# Design review: antibody Fv variants against a Comamonas MoaF-like protein

Target, a MoaF-like domain-containing protein from Comamonas: MHYTGALLGREAVIQFPESTAQVRYSVRGDLHWCVTDKNGNVTQGNERLSYLQLSDTLHFLNWIEKTGFTVSQVIDTENGTVKAFWSYADEFSERGHRASMFVDGTFHFV

Starting Fv: VH: EVQLVQSGAEVKKPGSSVKVSCKASGGSAKVYLTSWVRQAPGQGLEWMGGINPSSGTANYAQKFQGRVTITADESTSTAYMELSSLRSEDTAVYYCARQQYIVRRLQISWGQGTLVTVSS VL: NFMLTQPHSVSESPGKTVTISCTRSSGSFGSNGAYWYQQRPGSAPTTVIYRNSFRQSGVPDRFSGSIDSSSNSASLTISGLKTEDEADYYCQSLDDSLKGLVFGGGTKLTVL

Backbone model:
Amino acid sequence: MHYTGALLGREAVIQFPESTAQVRYSVRGDLHWCVTDKNGNVTQGNERLSYLQLSDTLHFLNWIEKTGFTVSQVIDTENGTVKAFWSYADEFSERGHRASMFVDGTFHFV
Amino acid sequence: EVQLVQSGAEVKKPGSSVKVSCKASGGSAKVYLTSWVRQAPGQGLEWMGGINPSSGTANYAQKFQGRVTITADESTSTAYMELSSLRSEDTAVYYCARQQYIVRRLQISWGQGTLVTVSS
Amino acid sequence: NFMLTQPHSVSESPGKTVTISCTRSSGSFGSNGAYWYQQRPGSAPTTVIYRNSFRQSGVPDRFSGSIDSSSNSASLTISGLKTEDEADYYCQSLDDSLKGLVFGGGTKLTVL
Repeated sequence: MHYTGALLGREAVIQFPESTAQVRYSVRGDLHWCVTDKNGNVTQGNERLSYLQLSDTLHFLNWIEKTGFTVSQVIDTENGTVKAFWSYADEFSERGHRASMFVDGTFHFV
Repeated sequence: EVQLVQSGAEVKKPGSSVKVSCKASGGSAKVYLTSWVRQAPGQGLEWMGGINPSSGTANYAQKFQGRVTITADESTSTAYMELSSLRSEDTAVYYCARQQYIVRRLQISWGQGTLVTVSS
Repeated sequence: NFMLTQPHSVSESPGKTVTISCTRSSGSFGSNGAYWYQQRPGSAPTTVIYRNSFRQSGVPDRFSGSIDSSSNSASLTISGLKTEDEADYYCQSLDDSLKGLVFGGGTKLTVL
């Protein structure tokens, strides 16, 4: 059972150090995302969210993309911040052939 | 887009060594594997080895163990393959292939190839 | 210590569908994955399919990849064949041990 929260039905921009994400949270709990990097490369996708609102201002969002790219992130709507854990396949990793990184970003509604 | 540009063709004598470079340009994505693959005239693709630039860990095909050294310099986005004790059967086109994530998608890019000719 | 076996050649007419097989002699394609590369005459290889069934960016959707666990085989399927698809096709798989990659012997596709 996934949960719901105040982000559903909203759109936002998340700025990461190397890319900008335009995101839409549907009322049904789906995520539409479009990411542009600093070189103009663009990728987009649609995901089913696992979403838990932790407080009035803190939102915990999780999803697995078709490629296995996995995101867990907390959005703080009061301070406009995002903390994200990204996991992705890496054939040489001793951690189940996965690598990861922790990424900070900023968040604002559009 | 990422382009891989390899060093130019070389003619070598038996017993010598060759070092081929592979420089990435036009991208800044995280690199997870750079492989070296060769193709002798009229033959298929043969994996020689690869390196994870982040850890500096290299792995080699058993056939080339002891003769091949693969390194990377992340500051210049360049990988190197050195093959020693060259023989005529090492005449081949040598390719680099780079596995990396670009905007959440895996992309495997290939260099243009470097012809190494070993002749007396 | 495993082999990937491909047919030496296949041929088919423009507009038709062809399937190129790749059989792994030991171990499993499973999470190790099947990869497919195209090499036109005189050119460097290009990537078609990674990790069983994902098309690399820019590859037309008439190219598809699949795995059959019961026969321990991978397949590259090309529908709507065009003359530009005439090339050598190589499959490749990963080793569970993180030691390396293995290529199949290649398949020459002729579009008649």

Binder residues carry the prefix H: or L: for the heavy or light chain, and target residues have none. Numbering is sequential along each chain and follows no antibody scheme. All structures are predictions, and every effect on binding is computed from them rather than measured.

The site spans a set of strands and their adjoining loops. In the starting model, CDR-H3 lies across the strands, reaching the aromatic residues Trp33, Phe69 and Tyr88, the polar Asn41 and Thr43, and the acidic Glu65. CDR-H1 and the light chain gather around a loop bearing Asp90, Glu91 and Phe92. Each variant is built on and compared with the reference, the best design so far, which is initially the starting Fv.

## H:Y32P + H:R105W

This variant scores far below the reference. Before the change, H:Tyr32 in CDR-H1 rests against Asp90, while H:Arg105 in CDR-H3 lies along Thr43 and Thr67 and hydrogen-bonds to the Gln44 backbone. Afterwards the Fv cannot be placed reliably, so its new contacts are unknown. Proline restricts the backbone and tryptophan replaces a flexible cation with a rigid ring, and either could be responsible.

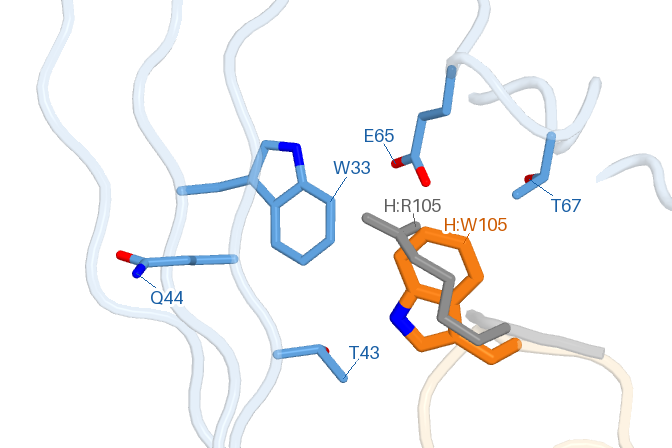
H:R105W beside Thr43, Gln44, Glu65 and Thr67, with the old side chain gray, the new one orange and target residues blue. In every panel, a dashed line is a polar contact in that particular model; the text goes by what most predictions agree on, which may be fewer bonds.

## H:N52K + H:I102T

These substitutions are expected to hurt badly. In the reference, H:Asn52 in CDR-H2 only grazes Asp90 and Phe92, and H:Ile102 in CDR-H3 leans on Asn41. The variant has no dependable docking arrangement. Despite the nearby acid, lysine may be too long or too costly to desolvate here, while threonine offers Asn41 less surface than isoleucine does.

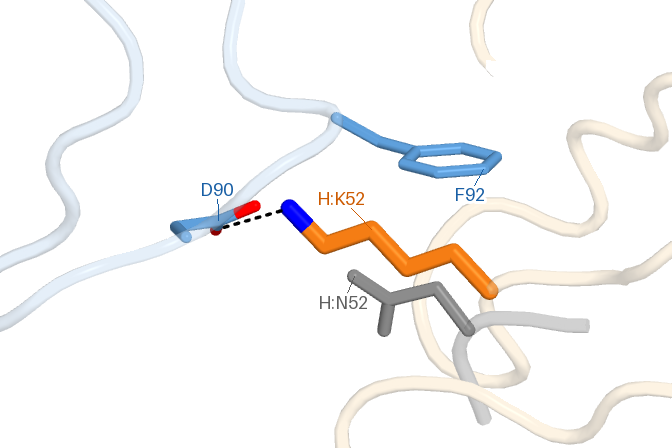
H:N52K with target residues Asp90 and Phe92.

## H:V103G + L:L94F

By the model, this variant is less likely to bind. H:Val103 normally sits against Asp37, Asn41 and Thr43, with its backbone hydrogen-bonded to Thr43, and L:Leu94 in CDR-L3 contacts Glu91. The new complex is too uncertain to interpret. Glycine removes the side chain and may loosen the backbone that makes the hydrogen bond, though crowding by phenylalanine is also possible.

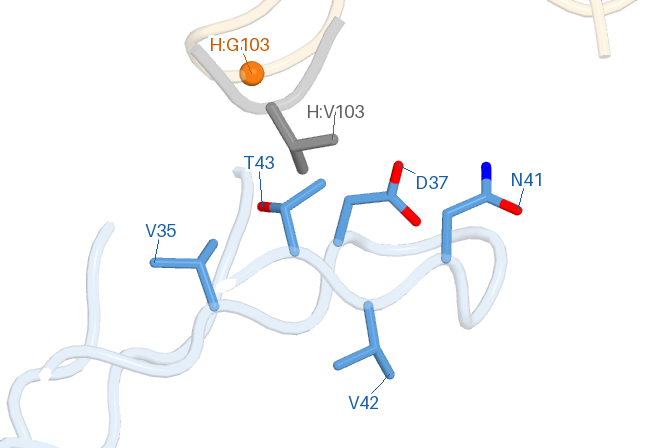
H:V103G among Val35, Asp37, Asn41 and Thr43.

## H:L33D + L:F54H

The modelled interface deteriorates sharply with this pair. H:Leu33 in CDR-H1 covers Phe92 in the reference, and L:Phe54 in CDR-L2 lies against Lys66 and Thr67. No trustworthy placement emerges for the variant. Aspartate plausibly suits its surroundings poorly, since it brings a negative charge to an aromatic ring on an already acidic loop. The smaller, more polar histidine may add to the loss.

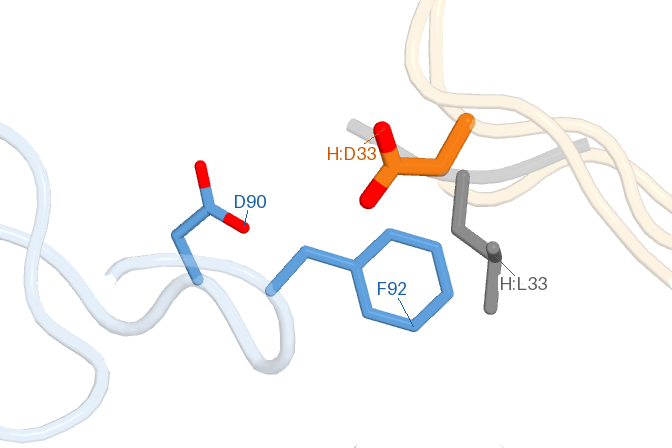
H:L33D near Asp90 and Phe92, with the variant superimposed on the reference complex.

## H:Y32P

On its own, H:Y32P scores far below the reference. The tyrosine that meets Asp90 is gone, and the model again fails to settle on a binding mode. Proline is therefore enough to cause a large loss without H:R105W, whose own effect remains unknown. It may distort CDR-H1 and displace neighbouring H:Leu33.

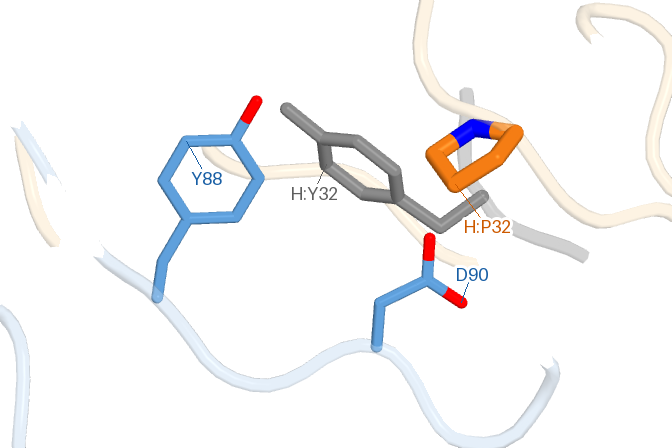
H:Y32P near Tyr88 and Asp90, overlaid on the reference complex.

## H:Q99W + L:D96T

This variant scores above the reference and replaces it, so both substitutions carry forward. Neither glutamine nor tryptophan at H:99 in CDR-H3 makes a persistent target contact. L:Asp96 in CDR-L3 makes none either, and L:Thr96 only brushes Glu91 and Phe92.

The clearer changes lie elsewhere. L:Lys99 now lies against Phe92 and forms a salt bridge with Glu94, H:Ser28 hydrogen-bonds to Glu18, and L:Leu98 leaves His97. Removing a negative charge may ease the approach of CDR-L3 to the acidic loop, and tryptophan may brace CDR-H3 internally. The direct contacts do not explain the gain, and neither substitution can claim it alone.

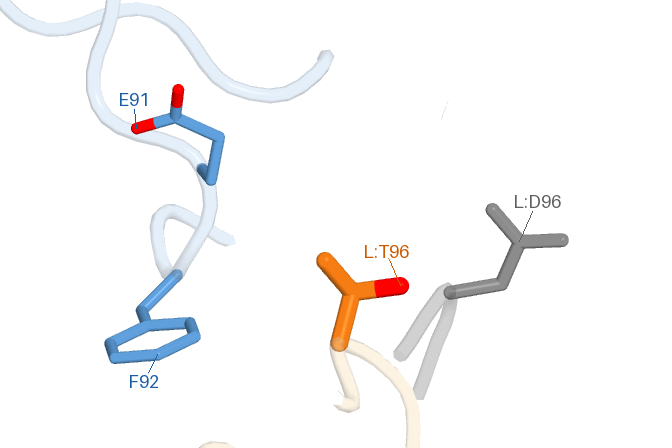
L:D96T with Glu91 and Phe92.

## H:V103L + H:R105E

Together these substitutions are expected to hurt. H:Leu103 keeps valine's contacts with Val35, Asp37, Asn41 and Thr43 and adds Val42, but loses the backbone hydrogen bond to Thr43. In the current reference, H:Arg105 contacts Thr43 and Thr67 and pairs with Glu65, whereas glutamate merely skims Thr43. H:Ile102 also leaves Asn41, although L:Thr96 settles against Phe92. Repulsion from Glu65, the bulk of leucine or both may nudge CDR-H3 out of position.

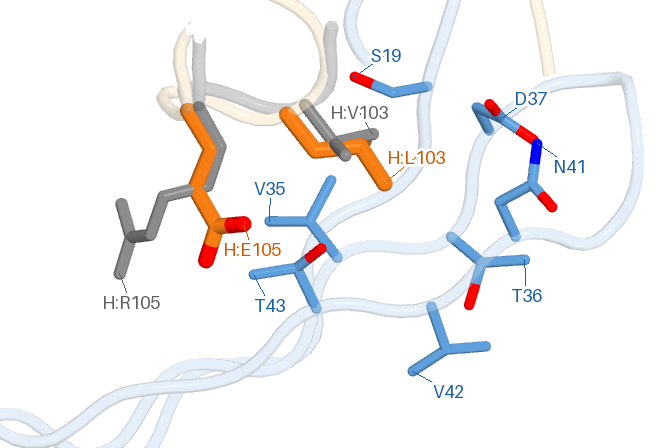
H:V103L + H:R105E with Val35, Asp37, Asn41, Val42 and Thr43.

## H:R104L + L:K99F

The model makes this variant much less likely to bind. H:Leu104 still touches Trp33 and Phe69, and L:Phe99 still touches Phe92, but the salt bridges from H:Arg104 to Glu65 and from L:Lys99 to Glu94 disappear. H:Ile102 and H:Val103 also come away from Asn41, and the backbone bond to Thr43 breaks. Nonpolar contact alone seems unable to replace both cations, each of which combines a hydrocarbon stem with a charged tip.

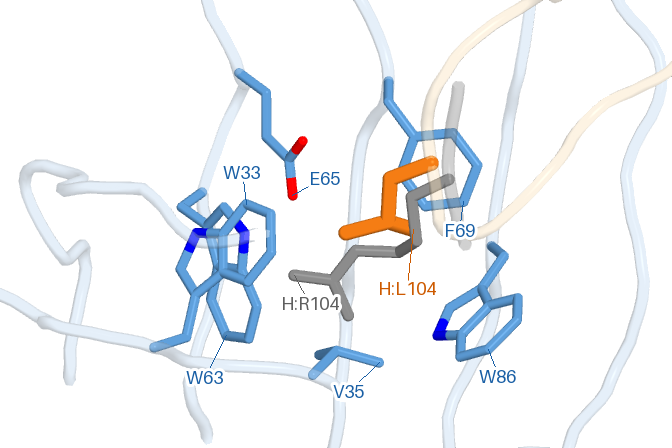
H:R104L among Trp33, Trp63, Glu65 and Phe69.

## H:Y32N + H:I102D

This pair falls far below the reference. There, H:Tyr32 contacts Asp90 and hydrogen-bonds to Glu91, and H:Ile102 meets Asn41. The variant gives no reliable complex for comparison. Both replacements shed nonpolar surface, and aspartate adds negative charge against an acidic site, so either may contribute.

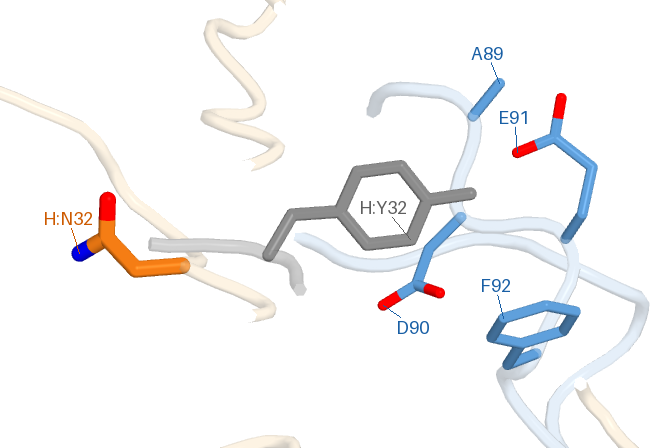
H:Y32N beside Asp90, Glu91 and Phe92, superimposed on the reference complex.

## L:K99I

With L:K99I alone, the modelled interface deteriorates. Isoleucine preserves the contact with Phe92 but cannot form lysine's salt bridge to Glu94. Elsewhere, H:Tyr32 gains Phe92 and H:Ile102 loses Asn41. The charge pair probably contributes in this setting, although the branched shape of isoleucine could also fit less well.

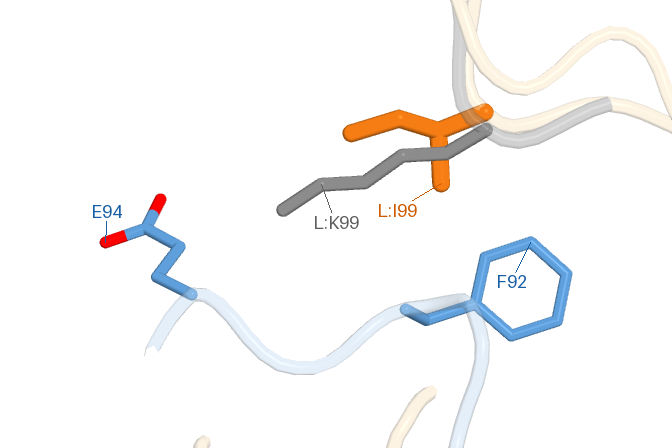
L:K99I with Phe92 and Glu94.

## H:I102M + H:R105S

These substitutions are expected to hurt severely. Neither new residue holds a lasting contact, so H:102 gives up Asn41 and H:105 gives up Thr43, Thr67 and the Glu65 salt bridge. The Fv shifts on the target: H:Trp99 meets Glu91 and H:Tyr101 engages Asp90 and Glu91, while H:Tyr32 loses both acids and H:Ser28 loses Glu18. This suggests that one or both of the original side chains help keep the Fv aligned on the strands.

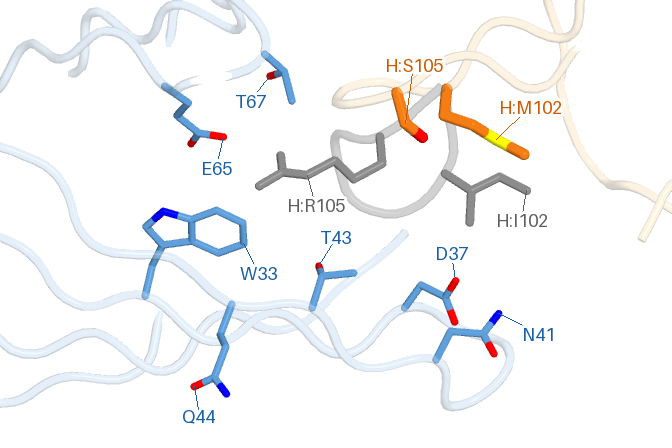
H:I102M + H:R105S with Asn41, Thr43, Glu65 and Thr67.

## L:T96V + L:K99Y

This variant scores about level with the reference and is not carried forward. L:Val96 makes fuller contact with Glu91 than threonine does, while L:Tyr99 keeps Phe92 but lacks the Glu94 salt bridge. H:Lys30 gains Met101, and H:Leu33 loses Phe92. The salt bridge thus appears dispensable in some combinations. Valine may compensate for it, or tyrosine may suit L:99 better than isoleucine does.

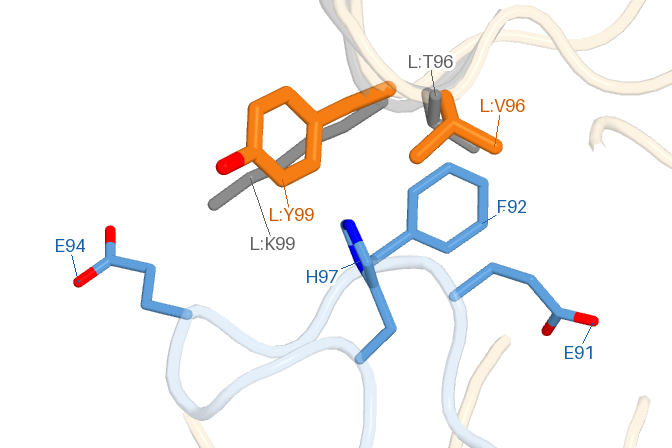
L:T96V + L:K99Y with Glu91, Phe92, Glu94 and His97.

## H:R104T + L:R51G

Binding is far less likely for this pair, according to the model. In the reference, H:Arg104 lies against Trp33 and Phe69 and pairs with Glu65. L:Arg51 in CDR-L2 pairs with Glu91 and hydrogen-bonds to the Ala89 backbone. Without them, the position of the Fv is uncertain. Threonine and glycine lack both the reach and the charge of arginine, so the variant probably loses an anchor in each part of the site.

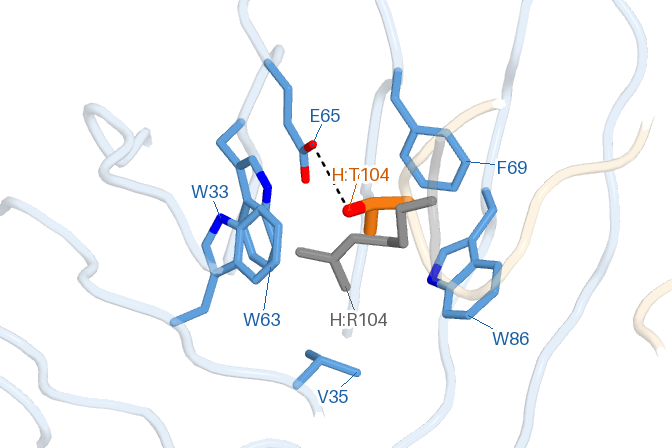
H:R104T among Trp33, Trp63, Glu65 and Phe69.

## H:Y32L

The modelled interface improves with H:Y32L, which joins the reference. Leucine keeps the Asp90 contact, gives up tyrosine's hydrogen bond to Glu91 and reaches Phe92. H:Trp99 also closes on Phe92, while L:Lys99 leaves that ring and H:Ser28 loses its bond to Glu18. A compact nonpolar fit around Phe92 appears to outweigh the lost hydrogen bonds. That reading is consistent with the other variants here, since asparagine is polar and proline constrains the backbone.

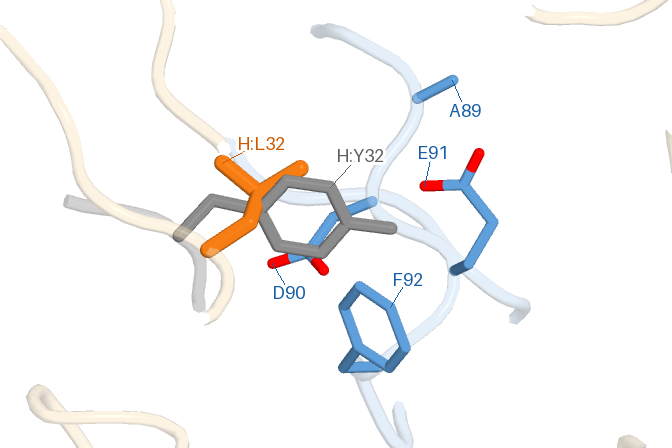
H:Y32L beside Ala89, Asp90, Glu91 and Phe92.

## H:K30I + H:N52I

This pair is expected to help, and both substitutions are kept. H:Ile30 in CDR-H1 retains lysine's contact with Tyr88 and adds Met101. H:Ile52 sits against Phe92, which asparagine only grazes, and H:Trp99 gains contact with Glu91. Each isoleucine puts a nonpolar side chain against hydrophobic target residues, a plausible source of the gain, but their separate shares are unknown.

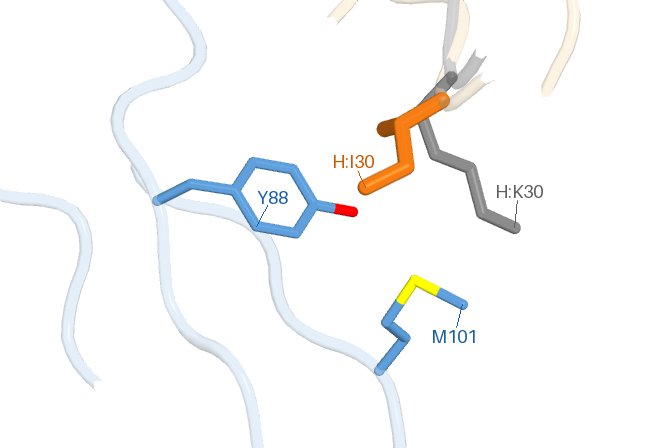
H:K30I with Tyr88 and Met101.

## H:K30I + H:Y32L + H:N52I + H:Q99W + L:D96T

The best design overall carries these five substitutions and scores far above the starting Fv, with a confidently predicted interface.

Its sequence: VH: EVQLVQSGAEVKKPGSSVKVSCKASGGSAIVLLTSWVRQAPGQGLEWMGGIIPSSGTANYAQKFQGRVTITADESTSTAYMELSSLRSEDTAVYYCARWQYIVRRLQISWGQGTLVTVSS VL: NFMLTQPHSVSESPGKTVTISCTRSSGSFGSNGAYWYQQRPGSAPTTVIYRNSFRQSGVPDRFSGSIDSSSNSASLTISGLKTEDEADYYCQSLDTSLKGLVFGGGTKLTVL

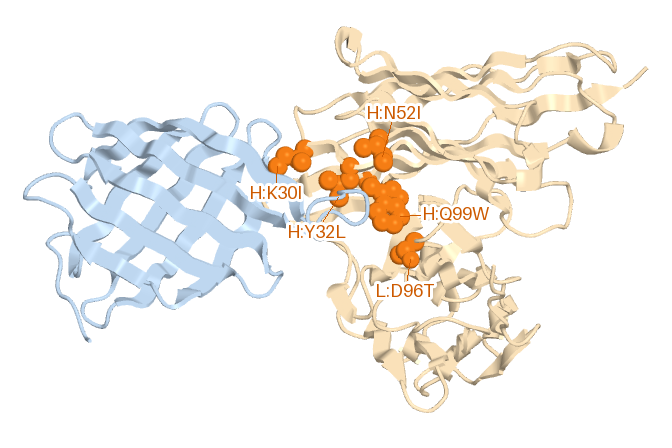
The whole final complex, with the target pale blue, the binder pale orange and side chains that differ from the start as orange spheres.

## What the target wants from a binder

The predictions favor a hydrophobic surround for Phe92, supplied by H:Leu32, H:Leu33, H:Ile52, H:Trp99 and L:Leu94. Nearby, H:Ile30 covers Tyr88 and Met101, and H:Tyr101 lies against Phe69 and Tyr88 while hydrogen-bonding to the Ala89 backbone. Of the retained substitutions, only H:Y32L shows its benefit in isolation.

They also favor long cations facing the glutamates: H:Arg104 at Glu65 and L:Arg51 at Glu91, where L:Tyr35 adds a hydrogen bond. Along the strands, the preferred arrangement has branched nonpolar residues at H:102 and H:103, an intact backbone bond to Thr43, and arginine at H:105. These preferences rest on paired substitutions. Lysine scores above isoleucine at L:99, although its salt bridge is not among the final contacts.

The predictions argue directly against proline at H:32. From the paired variants, they also discourage acids at H:33, H:102 and H:105, lysine at H:52, glycine at H:103, and short or uncharged replacements for the interface arginines.